# Designing a nanobody against a bacterial DUF86 protein

An aspartate sits on a loop of our target, a bacterial DUF86 domain-containing protein, placing a negative charge beside a helical surface rich in hydrophobic side chains. Our binder is a 113-residue nanobody that covers this site. All structures and binding outcomes here are computed, and none has been tested by experiment.

Target sequence: MQLNVDKLLLDVVSACEDMLAFHEGITFDAFLQDKMLQLATERQFEIIGEAIARLSRIDDVRLQKNIPEYRNIIGFRNVIAHGYDVIDQAVLWDFAAHKVPDLLVRVKSYN

Starting nanobody: DVQLQASGGGSVQAGGSLRLSCVASQNIEDFFSMGWYRQVPGSQRERVALILPYLTDYAGSVEGRFTISRDNAKNSIYLQMNNLKPEDSAVYYCRALAPGIYWGQGTQVTVSS

In silico complex, binder last:
């Protein structure tokens, strides 16, 4: 049970760290022009959301305490996964630039 | 689910102004984004303006003329449209992106030359 929690937390850490590396030095305008980066960003949010969804089924109490916005994280993954071609790239950028760094800190200090 | 009520459309002469309003049935601080889109018959909806926690973004054709804003206390967003042109004529839609995509009813904007 604890190993399953540790694995899911590691999956989130790895996806967040990859996201930060992908976006290093990238401006909003550059992001809007880079389709491959946009798709990679979507994929990382899907990985994060799936891991958080699985974590919510086995470690709900600590998840709520450490990451109170976790339902929004799962919800965002669901929006991406349903193939909505109308998801604005500005939303992906904003979340990658401002939400992912905070999430990484909380997951690393998960207790 | 989320209900969105858009209003403020109408007819104006070129150079005029209109202010669109969109009221949500829930606390908009929990949404991923909100924005305004427009559509003319036979075309796809196009993004006009988007508001997020840390960013506003505008279509190039409206930048400098339109301003999106948010009032969390009233669960509302607004679109102030200045210096309107005939090409701004369209049905305008409010959209919320939350754990889903929600659209308001369209409000017609007609700009006559």
């Amino acid at each position: 049970m604890q190993l399953n929690v540790d694995k899911l937390l590691l999956d989130v850490v790895s996806a967040c760290e990859d996201m930060l590396a992908f976006h290093e030095g990238i401006t909003f305008d550059a992001f809007l022009q880079d389709k491959m980066l946009q798709l990679a960003t979507e994929r990382q949010f899907e990985i994060i959301g799936e891991a958080i969804a699985r974590l919510s089924r086995i470690d709900d109490v600590r998840l709520q305490k450490n990451i109170p916005e976790y339902r929004n994280i799962i919800g965002f993954r669901n929006v991406i996964a349903h193939g909505y071609d109308v998801i604005d790239q500005a939303v992906l950028w904003d979340f990658a630039a401002h939400k992912v760094p905070d999430l990484l800190v909380r997951v690393k200090s998960y207790n | 689910d989320v209900q969105l009520q858009a209003s403020g459309g109408g007819s104006v002469q070129a150079g005029g102004s209109l202010r669109l309003s969109c009221v949500a049935s829930q606390n908009i601080e929990d949404f991923f984004s909100m924005g305004w889109y427009r559509q003319v018959p036979g075309s796809q909806r196009e993004r006009v303006a988007l508001i997020l926690p840390y960013l506003t973004d505008y279509a190039g054709s409206v930048e400098g003329r339109f301003t999106i804003s948010r009032d969390n206390a009233k669960n509302s967003i607004y679109l102030q449209m200045n210096n309107l042109k005939p090409e701004d004529s369209a049905v305008y839609y409010c959209r919320a992106l939350a754990p889903g995509i929600y659209w308001g009813q369209g409000t017609q904007v007609t700009v006559s030359s």

Residues are numbered sequentially along each chain, without an antibody numbering scheme. The aspartate is target D88, which initially forms salt bridges with binder R47 and R95 and a hydrogen bond with binder Y37. Each step mutates the working design, meaning the best binder so far, and is judged against it.

## 1. F32Q

F32Q makes for a worse predicted binder. In CDR1, F32 packs against target N72, G75, F76 and F95, whereas the glutamine variant has no reliable docking arrangement. A flexible, polar amide is probably a poor substitute for a flat ring on this largely nonpolar patch. F32 stays.

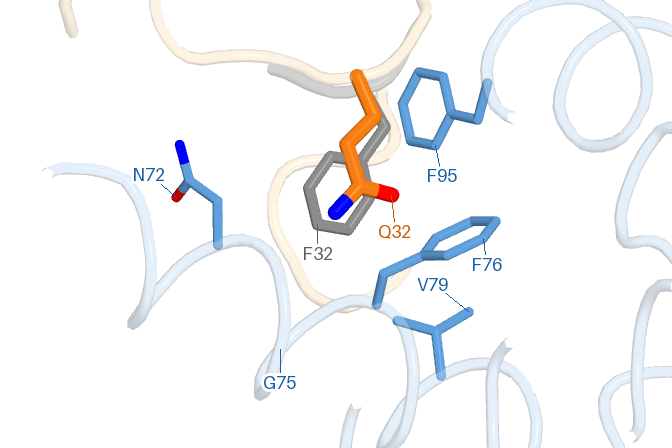
F32Q laid onto the earlier pose near target N72, G75, F76 and F95, with the old side chain gray, the new one orange and target residues blue. The close-ups each come from a single predicted structure, whose polar contacts are dashed; the discussion ignores those that don't recur across predictions.

## 2. L55M

The L55M variant is predicted to bind better and becomes the working design. Leucine in this CDR2 position touches target F28 and A90; methionine keeps F28 and trades A90 for W93 and D94. Nearby, binder P53 gains contact with target F95, and binder Y54 gains a backbone hydrogen bond to target D94. The longer, unbranched chain plausibly fits the aromatic neighbors better and lets the loop settle.

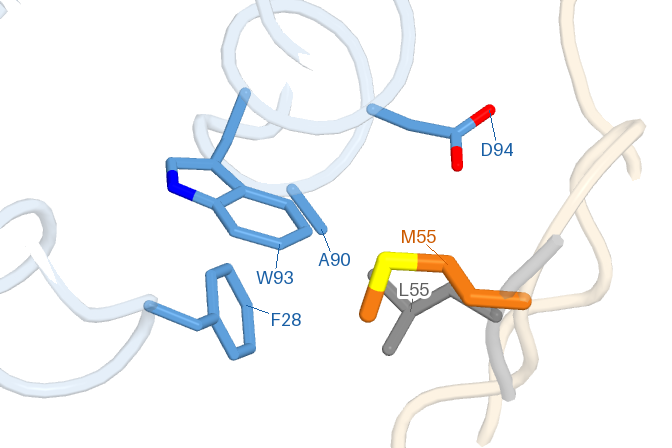
L55M beside target F28, A90, W93 and D94.

## 3. D30N+M55F

For D30N+M55F, predicted binding is lower. D30 in CDR1 only grazes target N72, while M55 lies against target F28, W93 and D94. The variant cannot be placed with confidence. A rigid ring may suit position 55 poorly, but this step cannot separate the two mutations, and neither is kept.

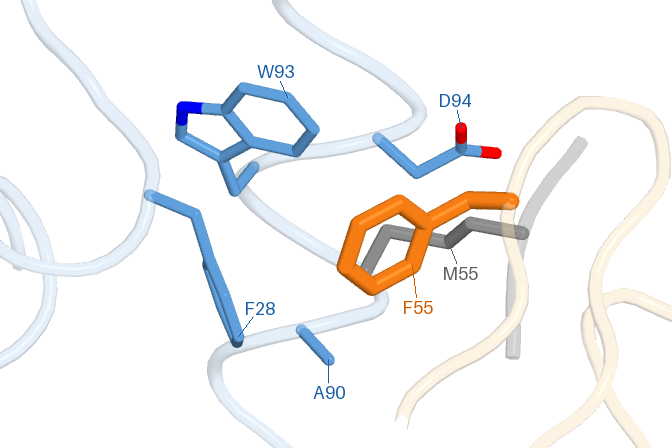
M55F beside target F28, A90, W93 and D94.

## 4. L52A

The computed verdict on L52A is beneficial, so we keep it. In CDR2, leucine contacts target A90, V91 and D94, and alanine retains only D94. Its neighbors compensate: binder L50 reaches V91, while binder M55 reaches A90 and forms a backbone hydrogen bond to D94, although binder L97 loses V91. Removing bulk may let the surrounding loop sit more snugly.

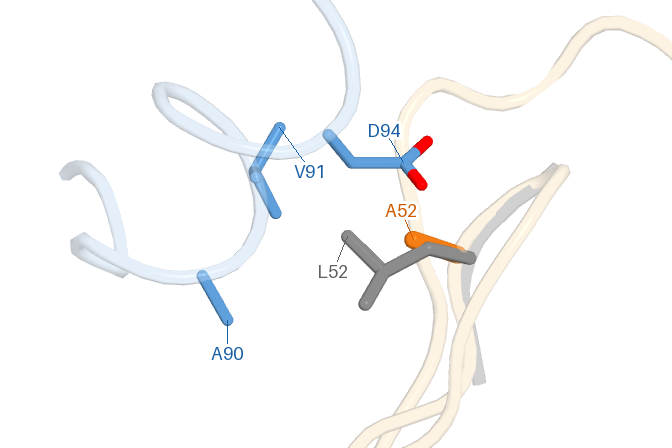
L52A beside target A90, V91 and D94.

## 5. Y54H+P99E

With Y54H+P99E, recognition of the target is expected to improve, and both mutations carry forward. Histidine in CDR2 keeps tyrosine's backbone hydrogen bond to target D94 and its packing on D94 and H98. It loses target K99 but adds another hydrogen bond to D94. In CDR3, P99 has no stable contact, and glutamate merely brushes target V79.

Binder M55 loses its backbone hydrogen bond, and binder L97 loses target I87. Histidine's pairing with the carboxylate is an attractive explanation for the gain, but its contribution is not isolated.

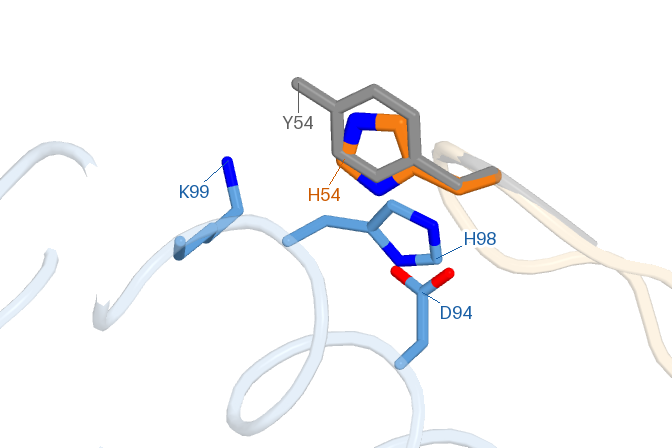
Y54H beside target D94, H98 and K99.

## 6. R95T+E99S

After R95T+E99S, the binder shows a large predicted loss in affinity, so we discard both. R95 in CDR3 forms a salt bridge with target D88 and a hydrogen bond to the backbone of target V86; threonine holds neither. Serine at 99 exchanges a glancing contact with target V79 for a backbone hydrogen bond to target N72.

The pose shifts. Binder D30 gains target E69 and N72, and binder F32 gains target F45 but loses G75. Binder P53 and D57 leave target F95 and F28, respectively. The new arrangement appears less favorable, though either mutation could cause it.

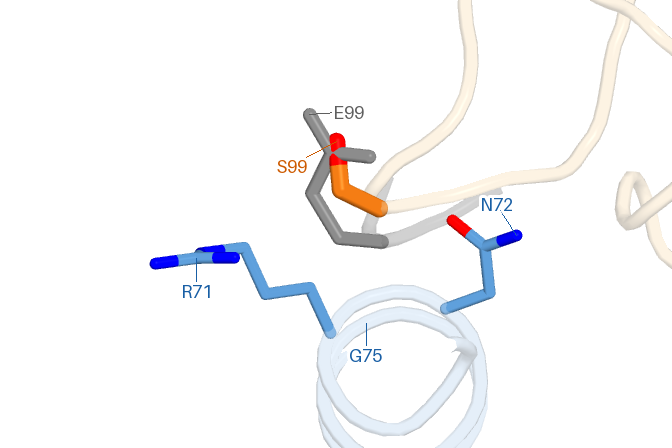
E99S near target R71, N72 and G75, with the old binder laid onto the new pose.

## 7. H54Y+G100A

H54Y+G100A gives a worse predicted binder and is set aside. Restoring tyrosine preserves the packing on target D94 and H98 and the backbone hydrogen bond, but removes the additional bond to D94. Binder M55 regains its own backbone bond there. Position 100 in CDR3 has no lasting contact as glycine or alanine. The result agrees with a preference for histidine at 54, although replacing glycine could also restrict CDR3.

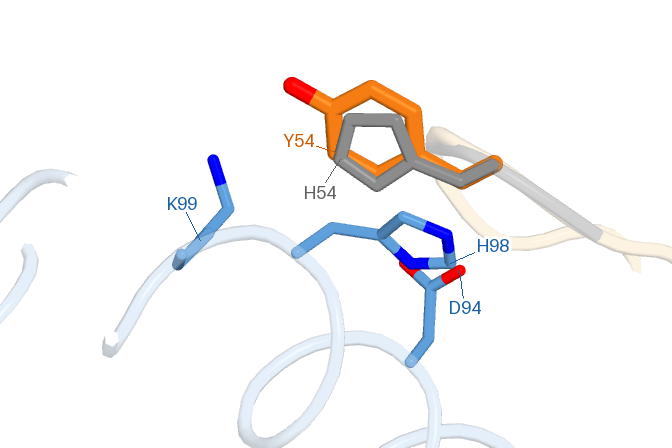
H54Y beside target D94, H98 and K99.

## 8. A52E

We drop the A52E variant, which is predicted to bind far worse. Alanine rests against target D94, and with glutamate no dependable pose emerges. The mutation probably returns bulk to a tight space while bringing two negative charges together.

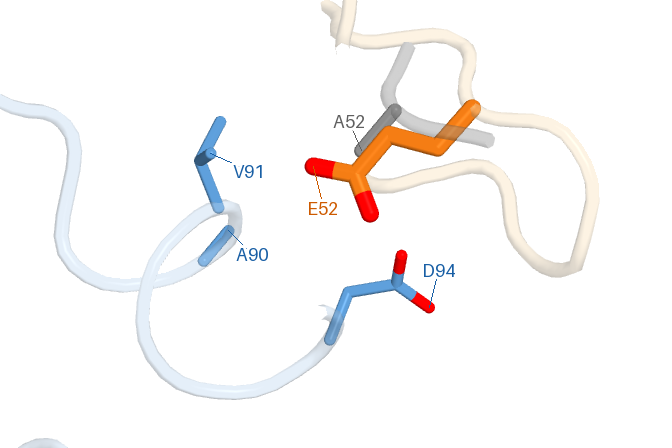
A52E beside target A90, V91 and D94.

## 9. L97W

For L97W, computed binding is much lower. In CDR3, leucine packs against target V79, while tryptophan spreads across F76, V79, I80, I87, D88 and V91. Binder S33 gains a hydrogen bond to D88 and binder I101 reaches V79, but the salt bridge from binder R47 to D88 disappears. The large ring may disturb the geometry around the aspartate, so more contact need not mean a better fit. L97 stays.

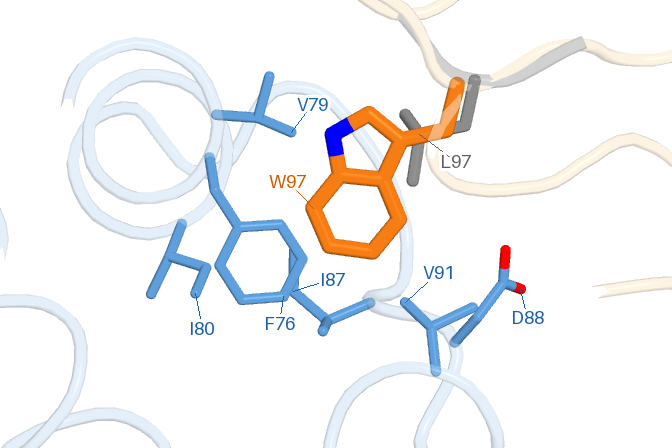
L97W among target F76, V79, I80, I87, D88 and V91.

## 10. L50Y+R95E

The prediction for L50Y+R95E is strongly detrimental, and we keep neither. L50 in CDR2 packs on target D88 and V91, and R95 bonds to target D88 and V86. The variant has no convincing pose. Tyrosine could crowd the interface and glutamate could repel D88, but their effects cannot be separated.

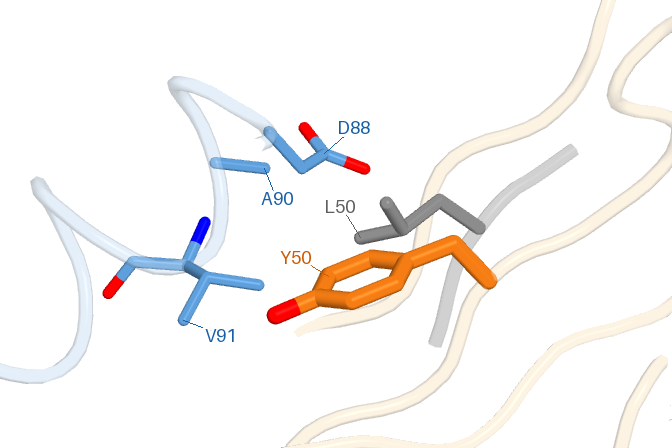
L50Y beside target D88, A90 and V91.

## 11. R95F

With R95F, recognition is expected to deteriorate sharply, so the working design stands. Phenylalanine loses arginine's bonds to target D88 and V86 and finds no stable partner, although binder I101 gains target Y84. A wholly nonpolar ring may be ill suited to a position facing a carboxylate and exposed backbone.

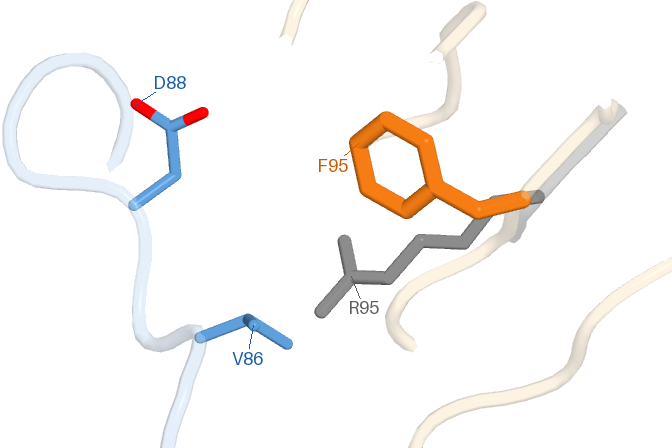
R95F near target V86 and D88.

## 12. M55F

After M55F alone, predicted affinity falls far below that of the working design. Both side chains touch target F28, A90, W93 and D94, so the contacts do not explain the loss. Methionine may adapt to this surface in a way a rigid ring cannot, and we retain it.

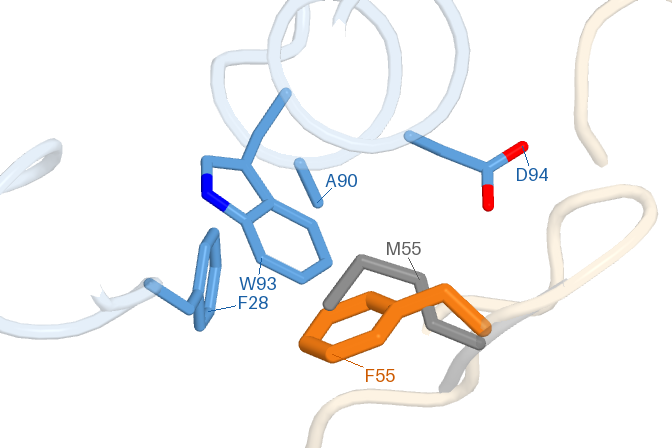
M55F against target F28, A90, W93 and D94.

## 13. D30N+R95H

D30N+R95H makes for a better predicted binder, and both mutations join the working design. D30 has no persistent contact at this stage, and asparagine only skims target N72. Histidine gives up arginine's bonds to target D88 and V86 without forming stable replacements.

The contacts do not account for this gain, and neither mutation can take sole credit. We do learn that the R95 salt bridge is dispensable in this combination, so its loss is probably an incomplete explanation for the earlier results at 95.

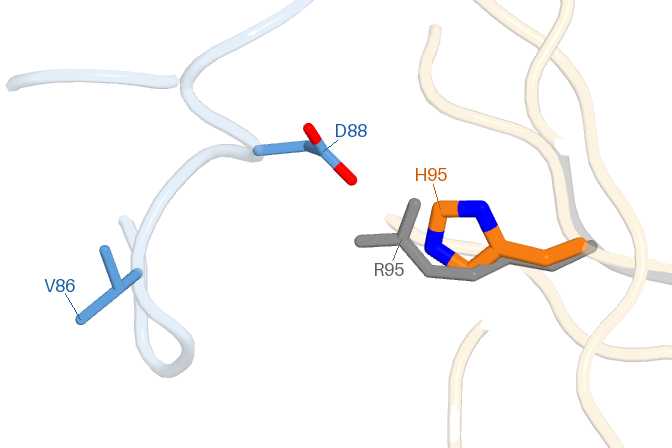
R95H near target V86 and D88.

## 14. F32Y+M55W

The F32Y+M55W variant is predicted to bind far worse and is dropped. F32 covers target N72, G75, F76 and F95, while M55 covers target F28, A90, W93 and D94. With both enlarged, docking becomes uncertain. Tyrosine may bury a hydroxyl unfavorably, and tryptophan may share phenylalanine's apparent misfit at 55; either could be responsible.

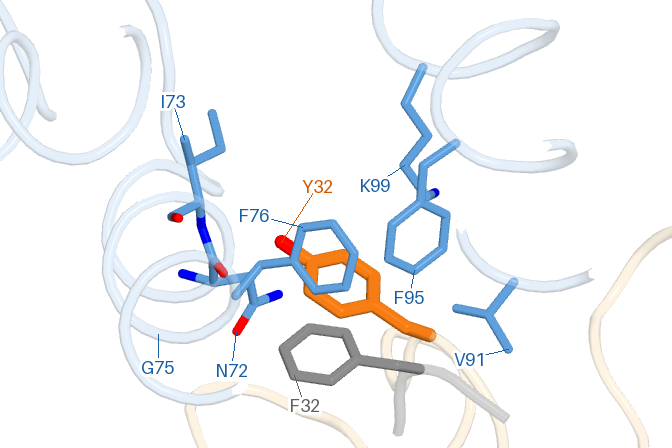
F32Y near target N72, G75, F76 and F95.

## 15. S33G+G100A

For S33G+G100A, modeled binding is much lower, and neither is retained. Before and after, position 33 in CDR1 lightly touches target V91, and position 100 lightly touches target V79. The changes lie elsewhere: binder L50 gains target A90 and V91, and binder L97 gains F76, while binder F32 loses target G75 and binder P53 loses target F95. Adding one glycine and removing another may alter how the loops sit.

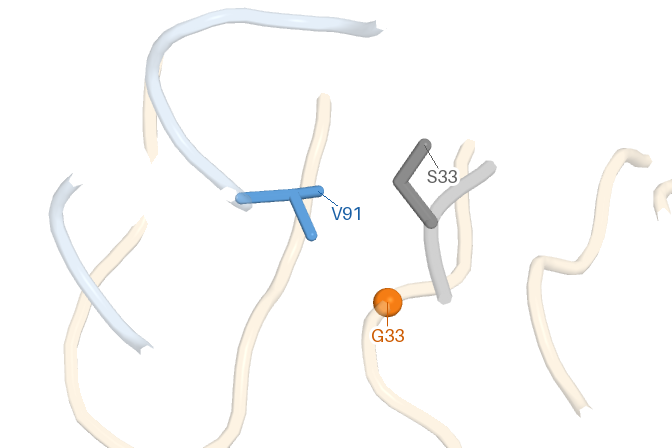
S33G near target V91.

## 16. S33N

The computed verdict on S33N is strongly detrimental, so serine stays. It makes only slight contact with target V91, yet asparagine leaves the binder without a credible pose. That contact explains little; serine may instead help shape CDR1 beside F32.

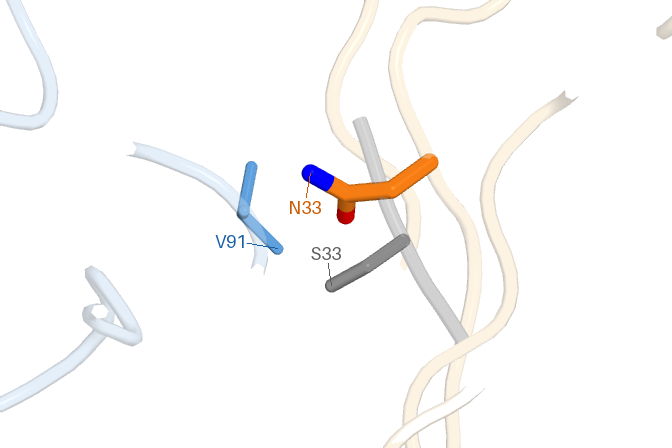
S33N near target V91.

## What this target wants from a binder

The best design overall comes from step 13 and carries D30N+L52A+Y54H+L55M+R95H+P99E. It is predicted to bind far better than the starting nanobody, with a confidently modeled interface.

Final nanobody: DVQLQASGGGSVQAGGSLRLSCVASQNIENFFSMGWYRQVPGSQRERVALIAPHMTDYAGSVEGRFTISRDNAKNSIYLQMNNLKPEDSAVYYCHALAEGIYWGQGTQVTVSS

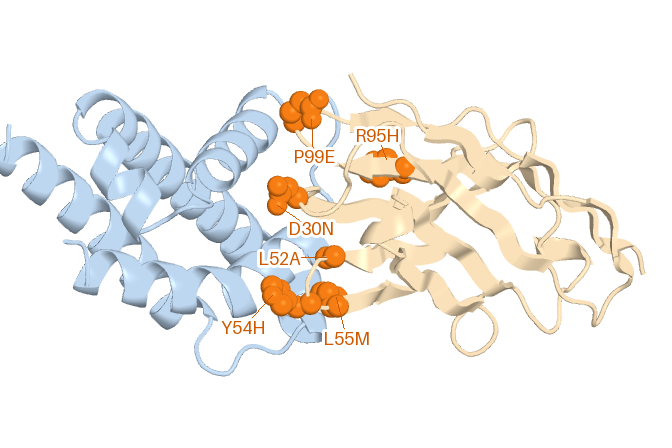
The final complex, with the target pale blue, the binder pale orange and side chains that differ from the start as orange spheres.

The predictions favor phenylalanine at binder position 32, against target G75, F76 and F95, and flexible methionine at 55, against target F28, A90 and W93. Around target D94, they favor a small alanine at 52 and probably a hydrogen-bonding histidine at 54. Binder R47 supplies the salt bridge to target D88, with L50 packing alongside, while leucine at 97 covers target V79 and I87. Binder P53 and D57 add packing on target F95 and F28. N30, H95 and E99 belong to favored pairs, but their individual value is unresolved.

The predictions argue against glutamine at 32, asparagine at 33, glutamate at 52, phenylalanine at 55 or 95, and tryptophan at 97. Overall, they favor side chains sized to fit the hydrophobic patches, with polar partners for the target's two aspartates, over added bulk that simply touches more of the surface.